Researcher: The target is ATP synthase subunit delta from Bacteroidales: MNIGIISMRYAKALLKFSEENKEEKAVYAEMATLSETFQHVPSLQQALLNPVYSDKQKVTLLISAACGKTQPTQSALRFFELVTEHKRAGYMMFIANSYVTQYRVSKSIIKSKLIVPTQVSATTSKKLQDLVENQTKCHVEFEVKVDKSIGGGFILEYDTYRLDASVRSQLSKLNRALKN

The starting antibody Fv, with heavy (HC) and light (LC) chains each numbered sequentially, is: VH: QVQLQQSDAELVKPGASVKISCKASGYTFTDYQMHWAKQKPEQGLEWIGYIYPEDGATKYNEKFKGKATLTADKSSSTAYMQLNSLTSEDSAVYFCKREGQNHWGQGTTLTVSS VL: DIQMTQSPASLSVSVGETVTITCRASENIGLLFAWYQQKQGKSPQLLVYAAENLADGVPSRFSGSGSGTQYSLKINSLQSEDFGSYYCQHNRNYPLTFGGGTRLEIK

Predicted starting complex, target first:
Amino acid sequence: MNIGIISMRYAKALLKFSEENKEEKAVYAEMATLSETFQHVPSLQQALLNPVYSDKQKVTLLISAACGKTQPTQSALRFFELVTEHKRAGYMMFIANSYVTQYRVSKSIIKSKLIVPTQVSATTSKKLQDLVENQTKCHVEFEVKVDKSIGGGFILEYDTYRLDASVRSQLSKLNRALKN
Amino acid sequence: QVQLQQSDAELVKPGASVKISCKASGYTFTDYQMHWAKQKPEQGLEWIGYIYPEDGATKYNEKFKGKATLTADKSSSTAYMQLNSLTSEDSAVYFCKREGQNHWGQGTTLTVSS
Amino acid sequence: DIQMTQSPASLSVSVGETVTITCRASENIGLLFAWYQQKQGKSPQLLVYAAENLADGVPSRFSGSGSGTQYSLKINSLQSEDFGSYYCQHNRNYPLTFGGGTRLEIK
């Protein structure tokens, strides 16, 4: 069984459970923190895989890693108990990452990429970000890339959409028309 | 910094209604449930319910259904609890508390007196 | 509803003493259990979460233990600032319920 597929199923179950409990945003923060802790504290994964630690000890480690010094959500704590009882605490790094991804999709947090032929001002970049957020009604993580080969105009990518308003694209369309 | 600022103490007559407010700052108000609790010295703490400001969903302790109504105003980041048909049994200190954090409002004392 | 039976209801003790407060749940609540401290005129403050974890800023003289249905809070070498009321709470399911409280007073 693929760890990625199993972890995606656990993360989907956690998202559904936390949404029913009206805690999905709080759990998103907890899973993001847990993911960050896995990146910076490699011994956490080693401890979760160690069969000498009890289920209670593994749950306690997960709480500390995800919640730090604050009271955990009911959803996260019950989930940590469930996962450790099922002997799958070792999957938590992948489960946390999958939850963060699935939560972003479910809440329409989109990544936008603007490709331009030359650097744009911070003011211009901010105006474009505001425009995308206003039109999509989504919270947007915005990235600007410079690609001189587009010649002029811009290419805007967000989610699965791509708007190619570059000079390169317009010249390509004209060239095809002239051949016919 | 998370802060929960509750409205001032109330002195009201039996049978009246009161609306206690809890203004939140220092976090995204719609991200977390807001809980309410009642405290009388002889009865300790009682959980009343919560509201989830994102969609307005509520959950109530059955003991307080019909007594308490929880609402939230996203634009002002303020949660409200309305208490109806007040009796002397409703005289207490009422607290708001955000889920998942160690932050309580300062408490609102309600005195129901004839 | 899950009932939380907390004992004792009050204690009169001196600075430097060690005390233990207990809480029993009517059902298994696992680690979905917390202790709160409340000083007179103040709101409750989280002391212990997940049965055994100290909240931020809580001195190491406090310790929580337990799981299942039996829980305790131990305070070693009491300090003058530790007097007040203590409440246990579960968050296993709704309604959330508190223990009856323990008032810790200076002898």
């Amino acid at each position: 069984m693929n760890i990625g597929i199993i972890s995606m199923r656990y993360a989907k179950a956690l998202l559904k459970f936390s949404e029913e409990n009206k805690e999905e945003k709080a759990v998103y923060a907890e899973m993001a923190t847990l993911s960050e802790t896995f990146q910076h504290v490699p011994s956490l994964q080693q401890a979760l895989l160690n069969p000498v630690y009890s289920d209670k000890q593994k749950v306690t480690l997960l709480i500390s890693a995800a919640c730090g010094k604050t009271q955990p959500t009911q959803s996260a704590l019950r989930f940590f108990e469930l996962v450790t009882e099922h002997k799958r605490a070792g999957y938590m790094m992948f489960i946390a990452n999958s939850y963060v991804t699935q939560y972003r999709v479910s809440k329409s947090i989109i990544k936008s990429k603007l490709i331009v032929p030359t650097q744009v001002s911070a003011t211009t970049s901010k105006k474009l970000q505001d425009l995308v957020e206003n039109q999509t009604k989504c919270h947007v993580e915005f990235e600007v890339k410079v690609d001189k080969s587009i010649g002029g105009g811009f290419i805007l990518e967000y989610d699965t959409y791509r708007l190619d308003a570059s000079v390169r694209s317009q010249l390509s369309k004209l060239n095809r028309a002239l051949k016919n | 910094q998370v802060q929960l600022q509750q409205s001032d103490a109330e002195l009201v007559k039996p049978g009246a209604s009161v609306k206690i407010s809890c203004k939140a700052s220092g976090y995204t108000f719609t991200d977390y449930q807001m809980h309410w609790a009642k405290q009388k010295p002889e009865q300790g703490l009682e959980w009343i319910g919560y509201i989830y400001p994102e969609d307005g969903a509520t959950k109530y302790n059955e003991k307080f259904k019909g007594k308490a109504t929880l609402t939230a105003d996203k634009s002002s980041s303020t949660a409200y609890m309305q208490l109806n048909s007040l009796t002397s049994e409703d005289s207490a200190v009422y607290f708001c508390k955000r889920e998942g954090q160690n932050h309580w409002g300062q408490g609102t004392t309600l005195t129901v007196s004839s | 509803d899950i009932q939380m039976t907390q004992s004792p209801a009050s204690l009169s003790v001196s600075v430097g003493e060690t005390v233990t407060i207990t809480c029993r749940a009517s059902e298994n609540i696992g680690l979905l259990f917390a202790w709160y401290q409340q000083k007179q005129g103040k709101s409750p403050q989280l002391l212990v979460y997940a049965a055994e974890n100290l909240a931020d800023g809580v001195p190491s003289r406090f310790s929580g233990s337990g799981s299942g249905t039996q829980y305790s809070l131990k305070i070693n070498s009491l300090q003058s600032e530790d007097f007040g009321s203590y409440y246990c709470q579960h968050n296993r399911n709704y309604p959330l319920t508190f223990g009856g409280g323990t008032r810790l007073e200076i002898k």

Modeller: All structures and binding outcomes here are computed predictions, not measurements.

Researcher: HC Gln33 hydrogen-bonds to the backbone of target Asn21 and Lys22, while HC Tyr52 rests against target Lys22 and Glu24, hydrogen-bonding to the latter. Does HC Gln33Arg + HC Tyr52Glu hold the target more firmly than the starting design?

Modeller: No, far less firmly in the prediction. No reliable pose emerges, so I can only infer that losing those hydrogen bonds, or putting an acid beside target Glu24, is costly.

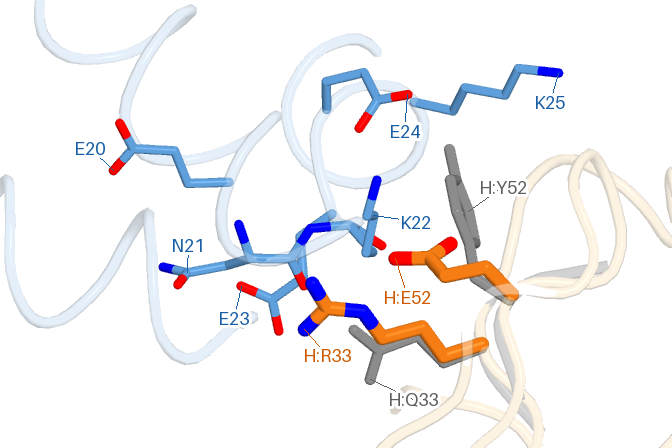
HC Gln33Arg + HC Tyr52Glu overlaid on the earlier pose, with old side chains gray, new ones orange and target residues, including Asn21, Lys22 and Glu24, blue. These views use one predicted model apiece and draw its polar contacts as dashes; only those that persist from model to model count as bonds in the text.

Researcher: HC Thr30 only grazes target Lys25. True or false: HC Thr30Tyr + HC Tyr52Asp, which also replaces the ring against target Lys22 and Glu24, weakens binding.

Modeller: True, predicted binding is much weaker, with no dependable pose. Aspartate probably cannot replace the ring's packing and may repel target Glu24, though the added tyrosine could also contribute.

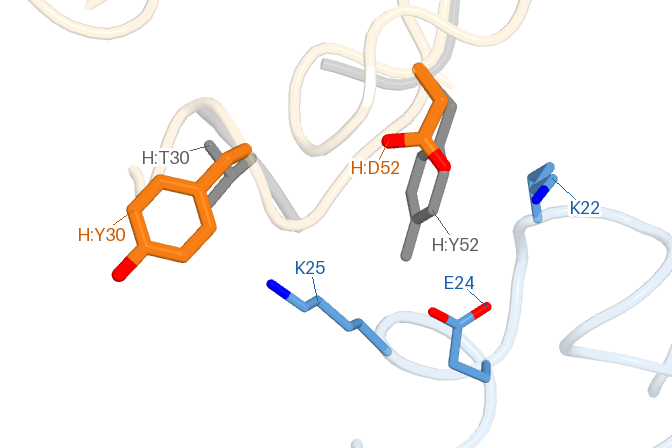
HC Thr30Tyr + HC Tyr52Asp on the earlier pose, near target Lys22, Glu24 and Lys25.

Researcher: HC Gln33 bonds to the target backbone, and LC Leu32 sits against target Gln74, Leu77 and Arg78. Claim: HC Gln33Phe + LC Leu32Phe binds better. Agree or disagree?

Modeller: Disagree; it is modelled as far worse, and its placement is uncertain. Phenylalanine cannot make glutamine's side-chain hydrogen bonds, a plausible cause, but this pair cannot separate the two mutations.

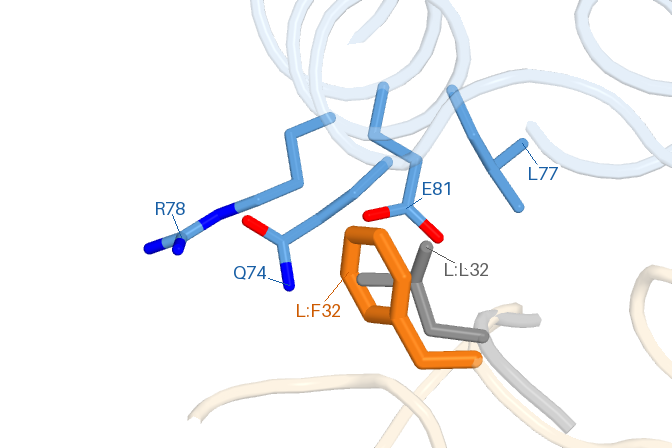
LC Leu32Phe on the earlier pose, beside target Gln74, Leu77 and Arg78.

Researcher: HC Asp31 forms a salt bridge with target Lys25, while LC Asn53 brushes target Thr60 and Ile63. Is HC Asp31Leu + LC Asn53Asp an upgrade?

Modeller: No, a large predicted downgrade, without a trustworthy pose. Leucine cannot pair with the lysine's charge, which may matter, as may the new LC charge near a hydrophobic isoleucine.

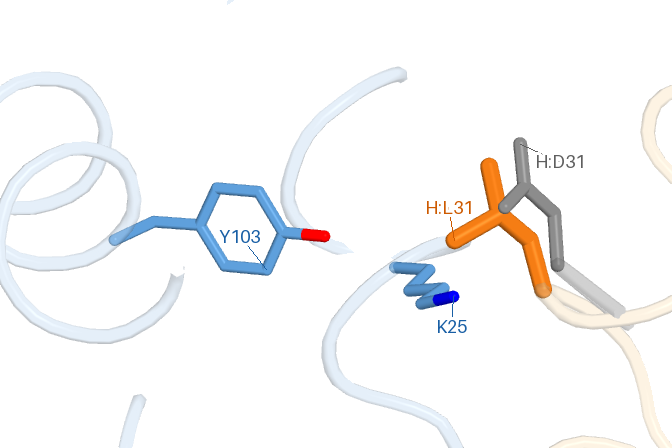
HC Asp31Leu on the earlier pose, with target Lys25 and Tyr103.

Researcher: HC Thr30Ile + HC Tyr52Ile replaces the residue skimming target Lys25 and the ring against target Lys22 and Glu24. Would ordering it give me a better binder?

Modeller: No, a much worse one is expected, and the pose is unresolved. Isoleucine lacks both ring and hydroxyl, suggesting that hydrophobicity alone is insufficient at HC position 52.

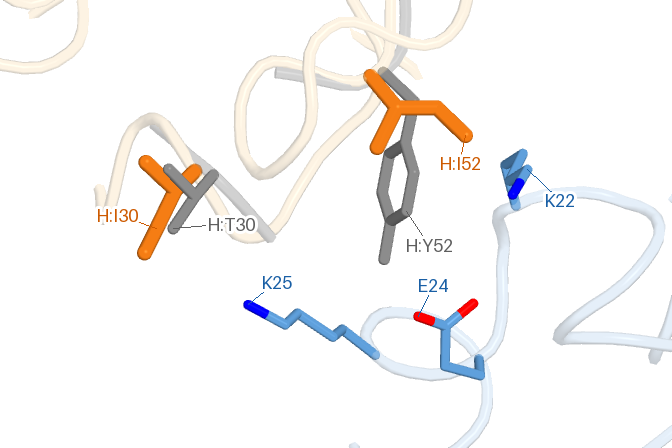
HC Thr30Ile + HC Tyr52Ile on the earlier pose, near target Lys22, Glu24 and Lys25.

Researcher: HC Tyr32 leans on target Ala26, next to HC Gln33's bonds to the target backbone. I'm curious whether HC Tyr32Leu + HC Gln33Ala grips more firmly.

Modeller: No, the computed grip is far weaker, with no convincing pose. Smaller side chains probably sacrifice both packing and hydrogen bonds. The starting design remains the best design so far.

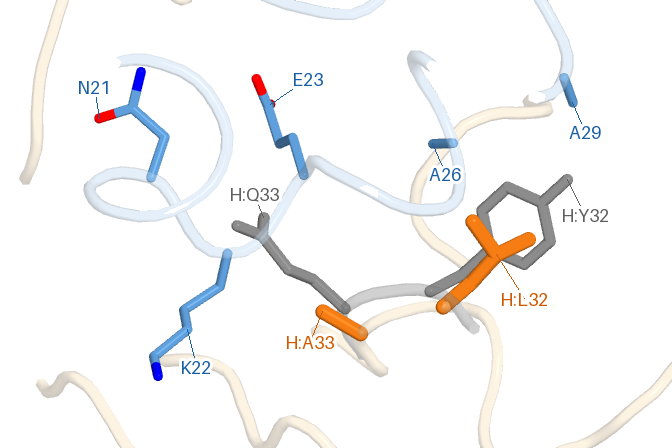
HC Tyr32Leu + HC Gln33Ala with target Asn21, Lys22 and Ala26.

Researcher: LC Glu52 forms a salt bridge with target Lys56. LC Arg92 hydrogen-bonds through its backbone to target Arg78, with their positive charges close together. True or false: LC Glu52Asp + LC Arg92Tyr weakens binding.

Modeller: False; predicted binding improves, and both mutations are kept. LC Asp52 retains the salt bridge. LC Tyr92 lies against target Arg78, its backbone bonding to that residue and target Gln74, while LC Leu31 gains contact with target Glu81. Relieving the repulsion between arginines is a likely contributor.

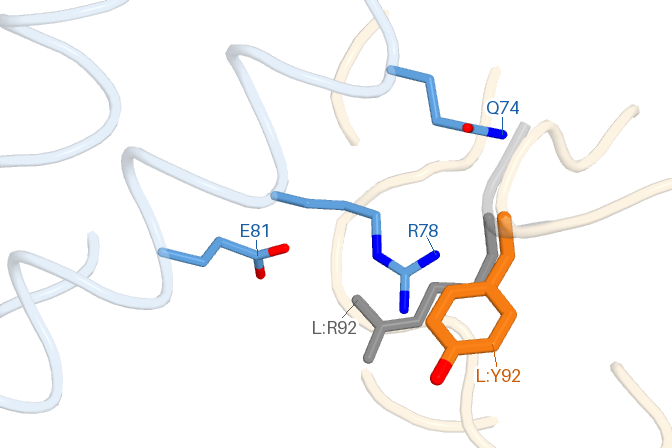
LC Arg92Tyr with target Gln74, Arg78 and Glu81.

Researcher: In that design, HC Tyr50 only skims target Asn21 and Lys22, and LC Tyr92 contacts target Arg78. Claim: HC Tyr50Asn + LC Tyr92Trp beats the best design so far. Agree or disagree?

Modeller: Disagree; it is predicted to bind far worse. LC Trp92 preserves the tyrosine's contacts, while HC Asn50 makes no lasting target contact. These small contact changes do not explain so large a drop.

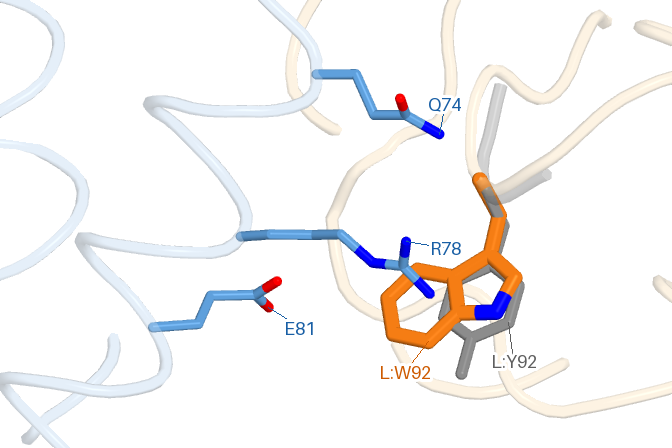
LC Tyr92Trp beside target Gln74, Arg78 and Glu81.

Researcher: HC Ala57 touches target Lys22, and LC Leu32 meets the target helix at Gln74, Leu77 and Arg78. Is HC Ala57Ser + LC Leu32Phe an upgrade?

Modeller: Yes, a predicted upgrade, and both carry forward. Each keeps its partners, although LC contacts with target Glu81 and Pro72 disappear, as does LC Tyr92's bond to target Gln74. The contacts don't explain the gain; perhaps the ring covers the helix better. This also points toward HC Gln33Phe as the problem in the earlier mutant containing LC Leu32Phe.

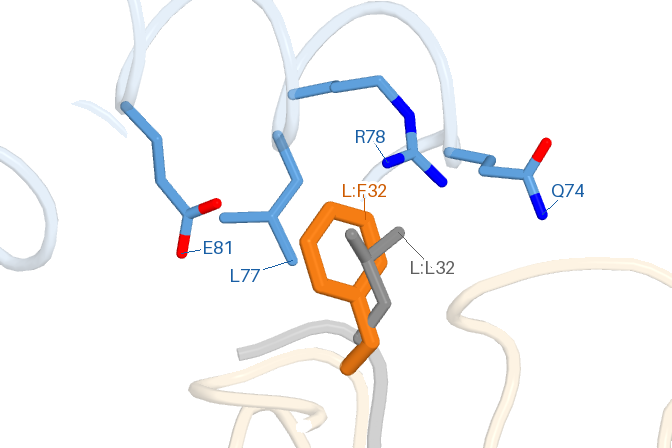
LC Leu32Phe with target Gln74, Leu77 and Arg78.

Researcher: LC Phe32 now lies on that helix, and LC Asn91's backbone bonds to target Gln74. Would ordering LC Phe32Glu + LC Asn91Gln give me a better binder?

Modeller: No, a far worse one by prediction, with no credible pose. Despite nearby target Arg78, glutamate may be poorly suited to covering target Leu77 close to acidic Glu81. The glutamine's share is unknown.

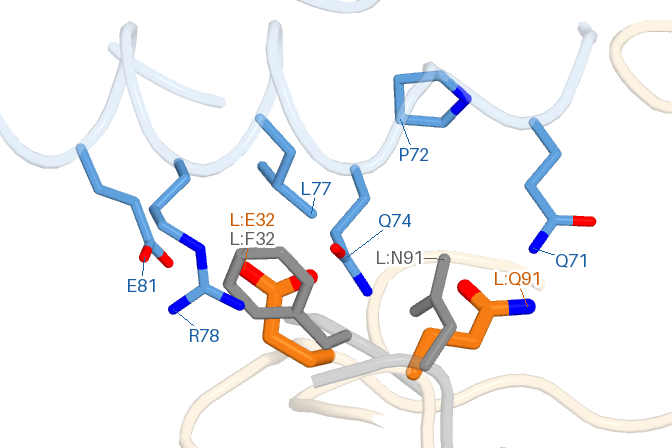
LC Phe32Glu + LC Asn91Gln on the earlier pose, near target Gln74, Leu77, Arg78 and Glu81.

Researcher: HC Tyr52 still engages target Lys22 and Glu24, and HC Gln101 rests on target Thr70. Does HC Tyr52Trp + HC Gln101Tyr leave the target more firmly bound?

Modeller: No, much less firmly as modelled, and no clear pose results. Tryptophan is aromatic but lacks tyrosine's hydroxyl, and either larger side chain might crowd the interface.

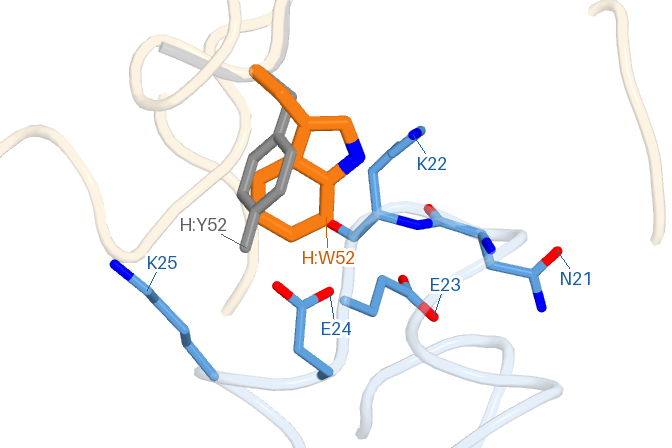
HC Tyr52Trp on the earlier pose, beside target Lys22, Glu24 and Lys25.

Researcher: HC Asp55 forms a salt bridge with target Lys22, while HC Glu99 touches the like-charged target Glu23. True or false: HC Asp55Glu + HC Glu99Pro binds less well than the best design so far.

Modeller: True, it is expected to bind less well. HC Glu55 keeps the bridge but approaches target Glu24, and HC Pro99 has no persistent target contact, though LC Tyr49 regains target Pro72. New repulsion, or proline constraining the loop, may outweigh removing the old repulsion.

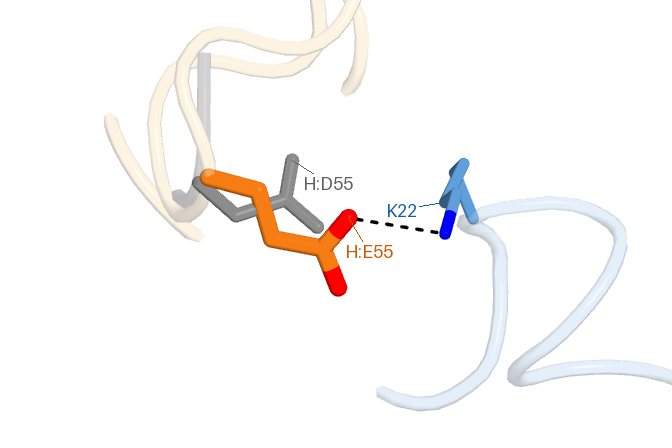
HC Asp55Glu with target Lys22.

Researcher: HC Gly100 hardly reaches target Gln71, and LC Tyr92 lies against target Arg78. Claim: HC Gly100Gln + LC Tyr92Glu is a better binder. Agree or disagree?

Modeller: Agree, it binds better in the prediction, and both are kept. HC Gln100 hydrogen-bonds to target Glu30 and the Gln71 backbone, and rests on target Thr73. LC Glu92 forms a salt bridge with target Arg78, its backbone bonding to that residue and target Gln74. Both the added reach and the complementary charge plausibly help.

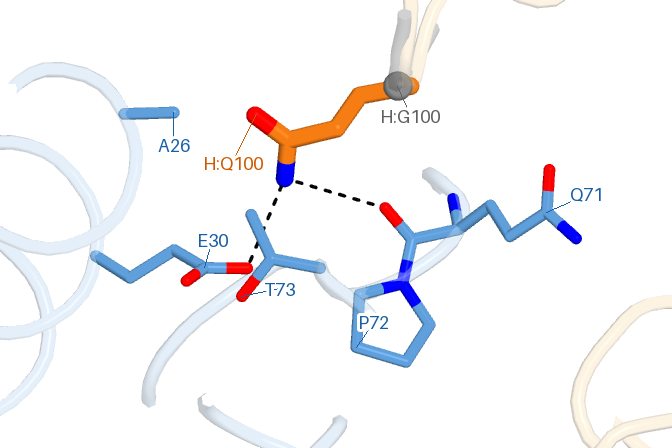
HC Gly100Gln with target Glu30, Gln71 and Thr73.

Researcher: HC Tyr52 hydrogen-bonds to target Glu24, and LC Asp52 pairs with target Lys56. Is HC Tyr52Phe + LC Asp52Glu an upgrade?

Modeller: No, a computed downgrade. HC Phe52 keeps the packing but loses the hydrogen bond, and LC Glu52 scarcely meets target Lys56. HC Asp31 and HC Glu54 lose their bridges to target Lys25, although other HC contacts form with target Lys25 and Ala26. The lost polar interactions probably outweigh those gains.

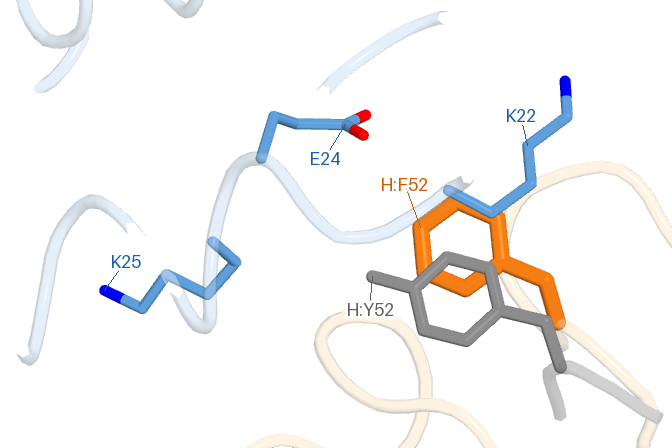
HC Tyr52Phe with target Lys22, Glu24 and Lys25.

Researcher: Which design is best overall?

Modeller: The one carrying HC Ala57Ser + HC Gly100Gln + LC Leu32Phe + LC Glu52Asp + LC Arg92Glu. It has a confidently modelled interface and is predicted to bind far better than the start: VH: QVQLQQSDAELVKPGASVKISCKASGYTFTDYQMHWAKQKPEQGLEWIGYIYPEDGSTKYNEKFKGKATLTADKSSSTAYMQLNSLTSEDSAVYFCKREQQNHWGQGTTLTVSS VL: DIQMTQSPASLSVSVGETVTITCRASENIGLFFAWYQQKQGKSPQLLVYAADNLADGVPSRFSGSGSGTQYSLKINSLQSEDFGSYYCQHNENYPLTFGGGTRLEIK

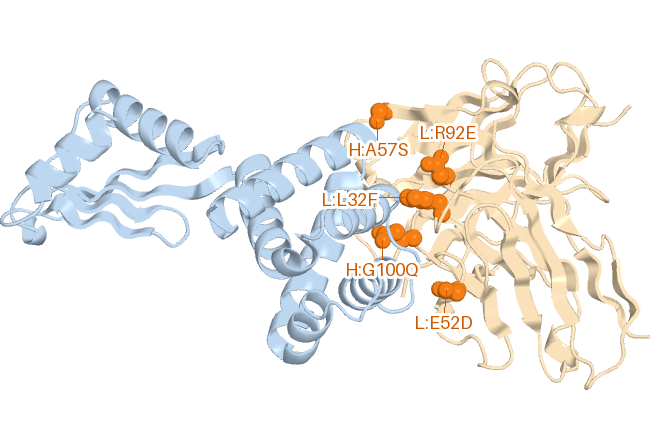
The whole final complex, with the target pale blue, the binder pale orange and side chains that differ from the start as orange spheres.

Researcher: What does this target want from a binder?

Modeller: The predictions favor acids facing its basic residues: HC Asp31 and HC Glu54 at target Lys25, HC Asp55 at target Lys22, LC Asp52 at target Lys56, and LC Glu92 at target Arg78. They favor hydrogen-bonding glutamines at HC positions 33 and 100, and both ring and hydroxyl at HC Tyr52. LC Leu31 and LC Phe32 supply hydrophobic cover around target Leu77, while LC Tyr49 lies along the target's Gly68 to Pro72 loop.

They argue against replacing HC Gln33 or HC Tyr52, putting an acid at LC position 32, or bringing like charges near target Arg78 or Glu24. Because every mutant changes two residues, each individual preference remains an inference.